The starting design was an 85-residue helical minibinder that laid its first two helices against a DUF1858 domain-containing protein from Pseudomonadota. All structures and binding outcomes described here were computed, not measured.

Target sequence: MSFSIESKLGDLLDNETTKAILEKHMPGISTHPQIAMGKGFALSMVAKFSGGLITEDLLAKVNAELAALG

Starting design: SSPLERRIRRNFRRMVQRNLRLLRRLYREGEITKEEARALLLWGMRFYRDNYYARSSPEAVAIARRVFAEISREGEAELERILAQ

Modelled complex:
């Protein structure tokens, strides 16, 4: 039951609590047309290709919220 | 071309080129497959594009539609050259 930004994106989207955390910081991520292709990657890996939109600061905030669940 | 169009083109091209350099490195190091590389390039380009459309004026979006389509095609072609090496 441990979640982090190193969790697979698909696992984070399949859990309603972690999905809500992702949507809070990245609105629309759960319904993005290309997200199915990225579900097998860690969130941190996917973020590297976001053109700077998913920043290290945003990831740190998300990671803190995910860690608080455990 | 207009200063707005030049800025849109420069910013998107820089993002695509940065992503291509990262994909080249990861592929050469065996960290990703060809299919994974293609998926990551497409995701990044479309994520950037959709966020740009959501945050920009109709004038900027009209310019961006053409520019993003052109540069996306260039990026996909370059990736295929990288993956063929």
């Amino acid at each position: 039951m441990s979640f982090s930004i190193e969790s697979k994106l698909g696992d984070l989207l399949d859990n309603e609590t972690t999905k809500a955390i992702l949507e809070k910081h990245m609105p629309g991520i759960s319904t993005h047309p290309q997200i199915a292709m990225g579900k097998g990657f860690a969130l941190s890996m996917v973020a590297k290709f976001s053109g700077g939109l998913i920043t290290e600061d945003l990831l740190a905030k998300v990671n803190a919220e995910l860690a608080a669940l455990g | 071309s207009s200063p707005l169009e030049r800025r849109i083109r420069r910013n998107f091209r820089r993002m695509v080129q940065r992503n291509l350099r990262l994909l080249r490195r990861l592929y050469r190091e065996g960290e990703i497959t060809k299919e994974e590389a293609r998926a990551l390039l497409l995701w990044g380009m479309r994520f950037y594009r959709d966020n740009y459309y959501a945050r920009s004026s109709p004038e900027a979006v009209a310019i961006a539609r053409r520019v993003f389509a052109e540069i996306s095609r260039e990026g996909e072609a370059e990736l295929e050259r990288i993956l063929a090496q």

On binder helix 1, N19, L22, L23 and L26 gathered around target F49, with N19 also hydrogen bonding to its backbone, while M15 rested on target G51. On helix 2, E36, A39 and L40 covered a patch formed by target M37, F41 and F49, and W43 lay among target Q34, I35, V46, F49 and S50. Further along, binder R46 hydrogen bonded to target Q34, and binder F47 and N51 met the loop carrying target L53. Each trial mutated the parent, meaning the best binder so far, and was judged against it.

## Trial 1: L23K+L40I

L23K+L40I was predicted to be a large regression from the parent. Both leucines had touched target F49, and L40 also met target F41. The variant could not be placed reliably on the target. A charge beside an aromatic ring or a β-branched residue in the helix could have disturbed this hydrophobic patch, but the two effects were not separated.

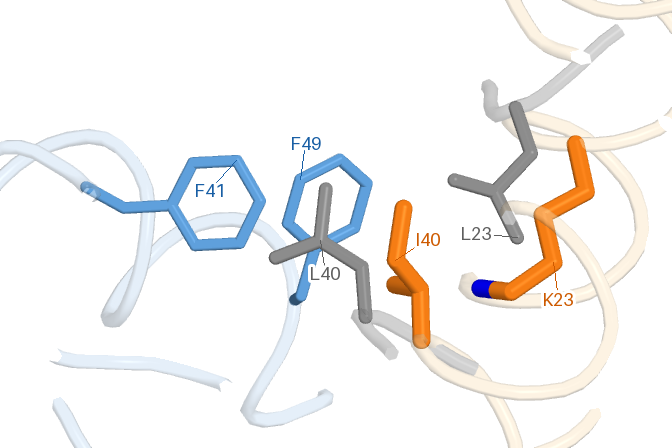
L23K+L40I near target F41 and F49, with old side chains in gray, new ones in orange and target residues in blue. Throughout, dashed lines are the polar contacts of just the one model drawn; some don't hold up in repeat predictions, and the text doesn't count them.

## Trial 2: F47Y

With F47Y in place, the target was predicted to be engaged better than by the parent, and the mutation was carried forward. The tyrosine kept the ring's contacts with target S50, L53 and I54 but lost H32. Elsewhere, binder I32 reached target F41 and binder L42 reached target Q34. An aromatic ring with a polar tip may suit this partly polar edge, although no hydrogen bond appeared for the hydroxyl.

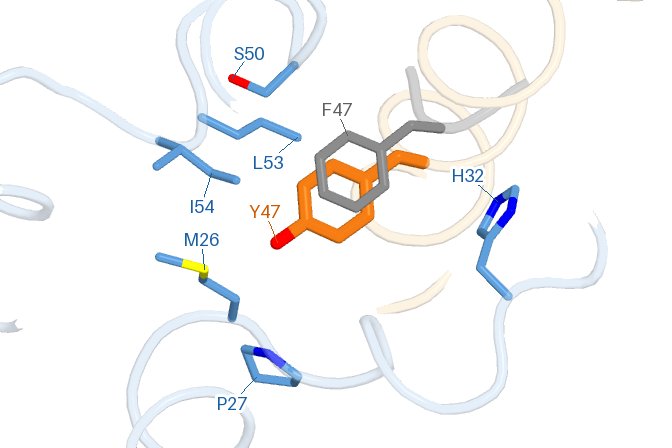
F47Y among target M26, P27, H32, S50, L53 and I54.

## Trial 3: N19L+L22Y+R55F

Given N19L+L22Y+R55F, predicted binding dropped sharply, and no dependable pose emerged. Leucine could not reproduce the hydrogen bond from binder N19 to the backbone of target F49, and tyrosine added bulk where binder L22 had fitted against target K48 and F49. Binder R55 had only grazed target L53. The helix 1 mutations therefore seemed the likelier causes, though none was isolated.

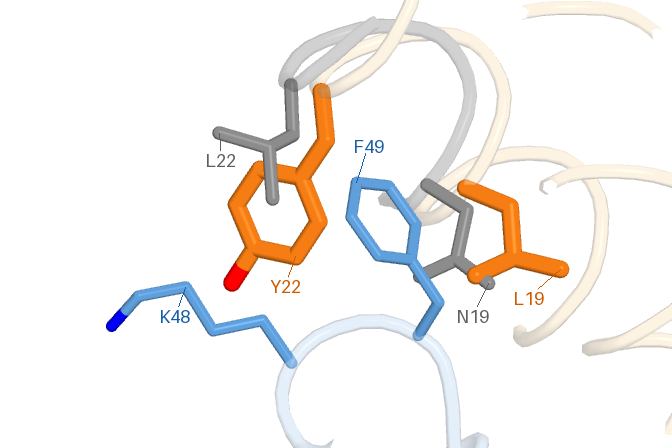
N19L and L22Y beside target K48 and F49.

## Trial 4: N19V+L26W

N19V+L26W seemed to diminish predicted affinity greatly, leaving the binder's placement uncertain. Valine removed the polar group that had bonded to the backbone of target F49, while tryptophan put a large ring where binder L26 had lain against target M45 and F49. Crowding, lost polarity or valine's poor helix propensity could each have contributed.

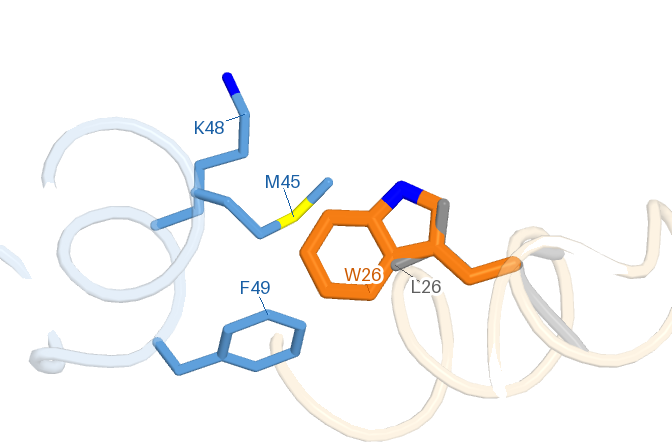
L26W laid onto the parent's pose, beside target M45, K48 and F49.

## Trial 5: L23A

Upon L23A, the complex was predicted to form about as readily, and the parent was retained. Alanine still touched target F49. Binder A39, L40 and L42 gained contacts with target F41, M45 and M37, respectively, while binder I32 left target F41 and binder L42 left target Q34. This repacking may have compensated for the smaller side chain.

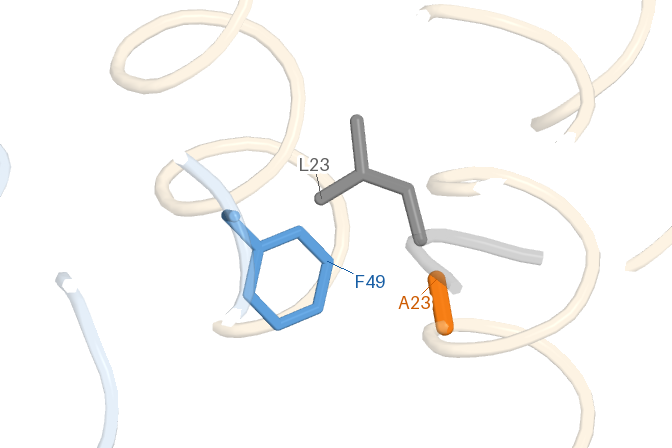
L23A beside target F49.

## Trial 6: N19I+Y48H

N19I+Y48H was computed to be a regression from the parent. Isoleucine stayed against target F49 but made no hydrogen bond, and binder L26 lost its contact with target M45. Binder Y48 had only brushed target S50, G51 and L53, and histidine brushed L53 alone. A branched, nonpolar residue may fit position 19 less well than asparagine, though Y48H could have shared the cost.

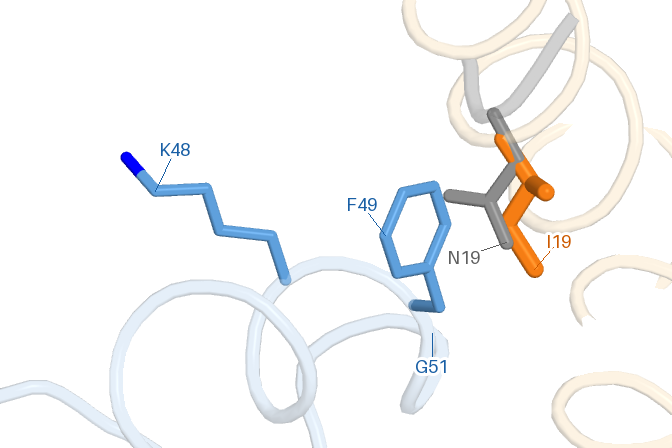
N19I near target K48, F49 and G51.

## Trial 7: F12Y

With F12Y in place, the target was expected to be engaged about as well as by the parent, which was kept. Neither ring made lasting contact with the target from this helix 1 position, so the added hydroxyl presumably had little to act on.

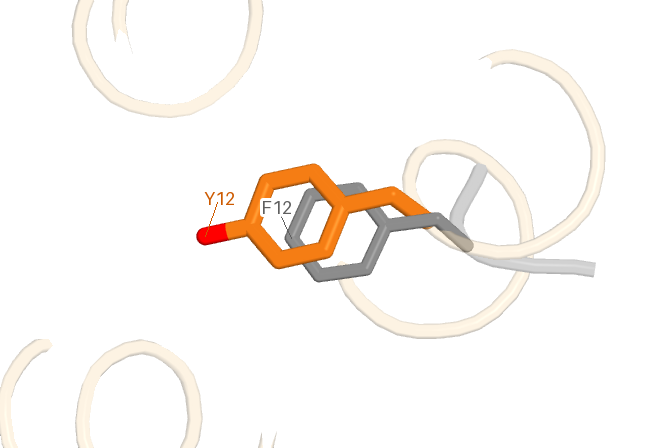
F12Y, with no target residue close enough to be drawn.

## Trial 8: M15I+N51D

Given M15I+N51D, predicted binding rose, and both mutations entered the parent. Isoleucine rested on target G51 as methionine had, and aspartate kept asparagine's contact with target L53. Binder Y47 additionally reached target G28. The less flexible isoleucine may have sat more firmly on the backbone exposed at glycine, or the new charge may have helped, but such similar contacts did not explain the gain.

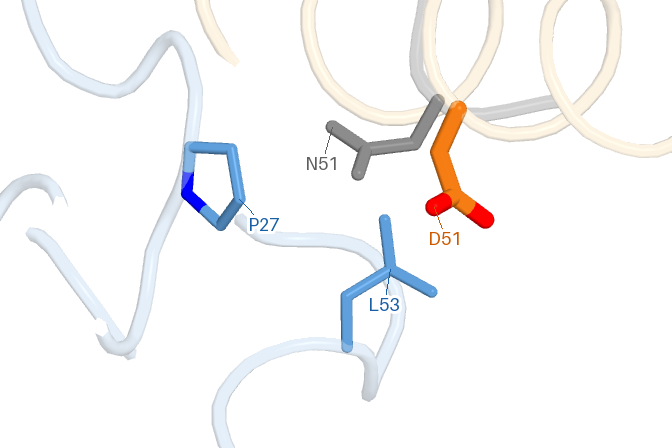
N51D near target P27 and L53.

## Trial 9: L23V

L23V seemed to diminish computed affinity severely, although valine still touched target F49. Binder R18 gained a hydrogen bond to the backbone of target K48, and binder L26 and W43 gained contacts with target F49 and M37. Meanwhile, binder I32, A39 and L42 parted from target F41, M37 and Q34, respectively. Because alanine had been tolerated in the previous parent, reduced size was an unlikely explanation. Valine's β-branch may instead have altered how the helices were seated.

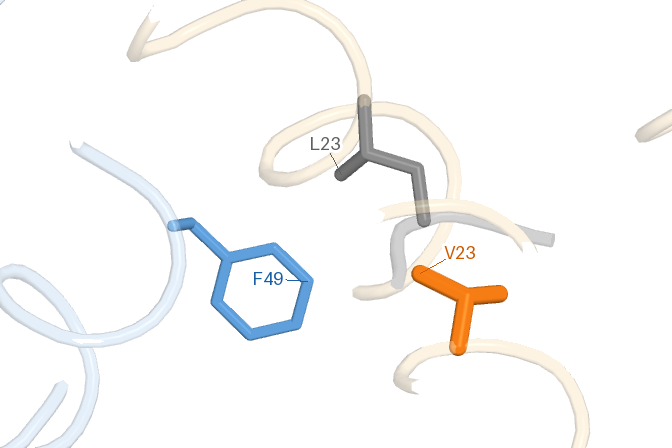
L23V beside target F49.

## Trial 10: L23A+W43F

Upon L23A+W43F, the complex was predicted to form far less readily. In this parent, W43 hydrogen bonded to the backbone of target I29 and contacted target I29, I35, V46, F49 and S50. Phenylalanine, which has no donor, met target M37, G38 and V46 instead, while binder A23 stayed on target F49. Binder R14 and R18 gained bonds to the target backbone, but binder I32, A39 and L42 lost the same contacts as in trial 9. Shrinking two neighbors of target F49 at once may have removed too much packing; the cost of W43F alone was not established.

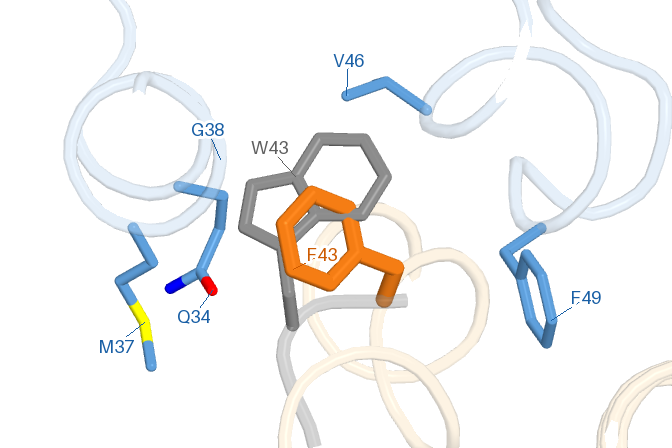
W43F near target Q34, M37, G38, V46 and F49, with the parent laid onto the new pose.

## Trial 11: E31V

E31V amounted to a large predicted regression from the parent. This binder loop residue had skimmed target F41, and valine only skimmed target M45. Further away, binder W43 lost its bond to target I29, binder R46 left target H32, and binder Y47 exchanged target G28 for H32. The local contacts did not account for the loss, which may have arisen from the loop repositioning helix 2.

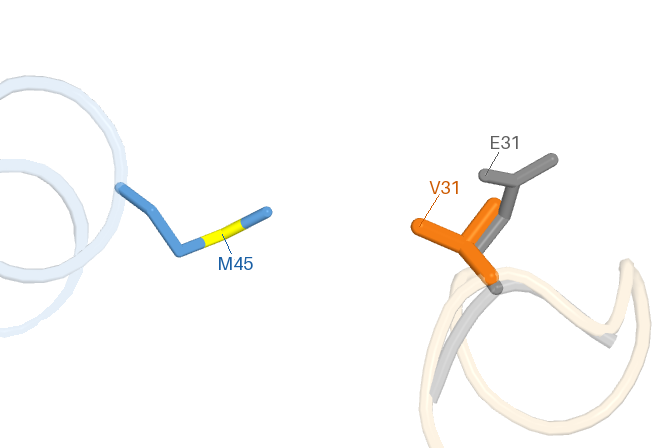
E31V near target M45, with the parent laid onto the new pose.

## Trial 12: R66G

With R66G in place, modelled engagement of the target roughly matched the parent's, and the mutation was not adopted. Position 66 lay on binder helix 3, where neither residue held a contact with the target. Glycine tends to weaken helices, but no penalty was evident here.

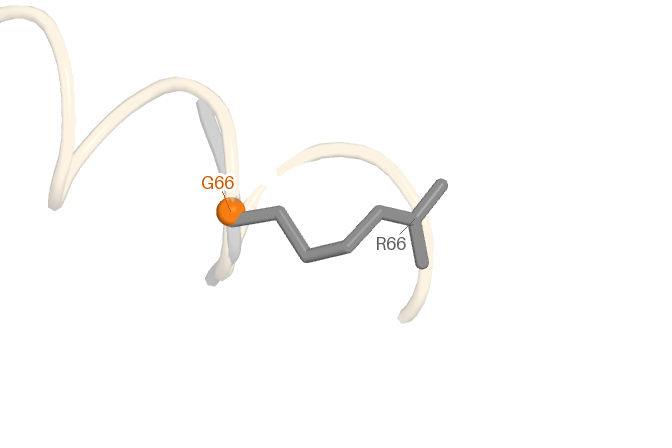
R66G, with no target residue near enough to be shown.

## Trial 13: A39T+W43F+S56G

Given A39T+W43F+S56G, computed binding rose, and all three mutations were carried forward. Threonine kept alanine's contact with target M37 and added F41. Phenylalanine gave up tryptophan's bond to target I29 and settled against target Q34, V46 and F49. Binder loop position 56 had no persistent target contact before or after.

Binder L26, L40 and Y47 gained target F49, M45 and H32, respectively. Binder I32 left target F41, binder L42 left target Q34, and binder N19 lost its hydrogen bond, so neither backbone bond was indispensable. The contrast with trial 10 suggested that F43 depended on its context, perhaps the retained L23 or the new T39.

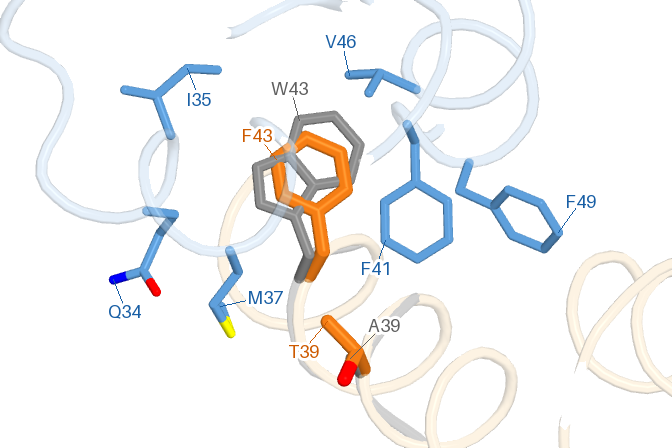
W43F and A39T among target Q34, I35, M37, F41, V46 and F49, with the parent laid onto the new pose.

## Trial 14: R18K+L26M+L40K

R18K+L26M+L40K seemed to weaken modelled affinity greatly. Binder L40 had spanned target F41, M45 and F49, and lysine lost M45. Binder M26 kept target M45 but not F49, and position 18 lost its faint touch on target K48. Among other changes, binder F43 left target F49 and reached G38 and F41. A charge within the hydrophobic patch was a plausible cause, though L40K was not tested alone.

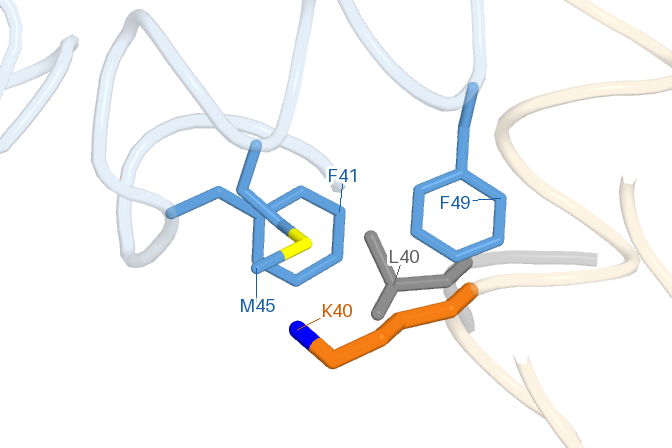
L40K beside target F41, M45 and F49.

## Trial 15: L26V+R46P

Upon L26V+R46P, the complex was expected to form much less readily, and the pose shifted. Valine met target M45 and K48, no longer reaching F49, and proline touched target M37 whereas arginine had lain on Q34. Binder I15, L22 and T39 lost target G51, K48 and M37, respectively. Proline lacks a backbone amide hydrogen and may have distorted helix 2, with the shorter valine possibly adding to the damage.

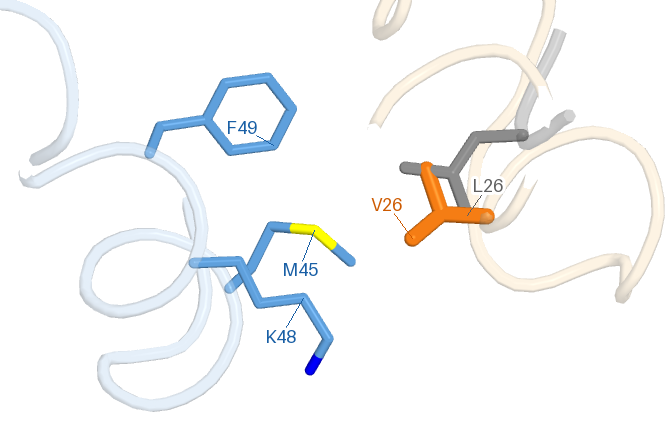
L26V near target M45, K48 and F49.

## Trial 16: L22M+L40F+F43H

L22M+L40F+F43H was predicted to fall far below the parent, and no trustworthy pose was found. All three original side chains had touched target F49. Greater flexibility at binder position 22, a bulkier ring at 40 and a polar ring at 43 may together have undone that enclosure.

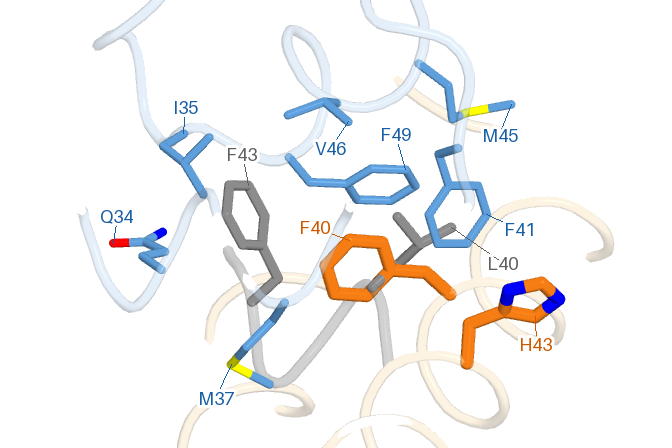
L40F and F43H among target Q34, I35, M37, F41, M45, V46 and F49.

## Trial 17: I15A+L42I+Y47F

With I15A+L42I+Y47F in place, the target was predicted to be engaged less well than by the parent. Alanine no longer reached target G51, while isoleucine preserved the contact of binder L42 with target M37. Phenylalanine kept target H32, S50 and L53 but lost I54. This agreed with the preference for tyrosine in trial 2, although shortening position 15 may also have mattered.

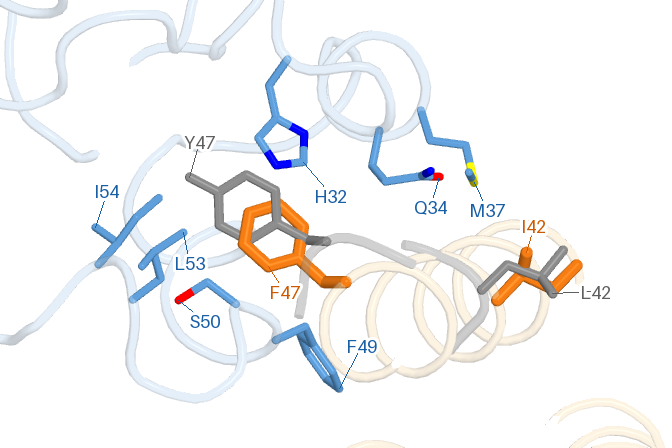
Y47F and L42I near target H32, Q34, M37, F49, S50, L53 and I54.

## The resulting design

The best design came from trial 13 and carried M15I+A39T+W43F+F47Y+N51D+S56G. It was predicted to bind far better than the starting design, with a confidently modelled interface.

Final sequence: SSPLERRIRRNFRRIVQRNLRLLRRLYREGEITKEEARTLLLFGMRYYRDDYYARGSPEAVAIARRVFAEISREGEAELERILAQ

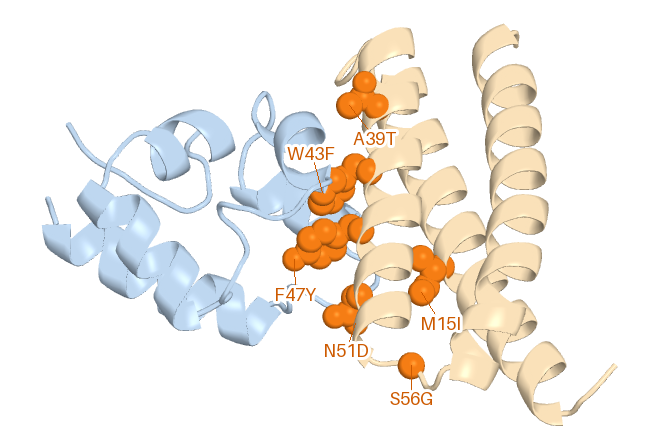
The final complex, with the target in pale blue, the binder in pale orange and side chains that differ from the start as orange spheres.

The predictions favored a hydrophobic enclosure for target F49, extending onto F41, M45 and V46, built from binder leucines at 22, 23, 26 and 40 and an aromatic residue at 43. Phenylalanine was favored there in the company of L23, T39 and G56. Around this core, they favored binder Y47 against target H32, S50, L53 and I54, the only gain traced to a single mutation. Binder I15 on target G51, T39 on target M37 and F41, and D51 on target L53 were favored as parts of combinations. Binder E36 bordered target F41, while binder R46 and D50 supplied polar partners for target Q34.

The predictions disfavored valine at binder positions 23 and 31, each tested alone. With less certainty, since the mutations came in groups, they also argued against nonpolar replacements for N19, lysine at 23 or 40, large rings in place of the core leucines, histidine at 43 and proline within helix 2.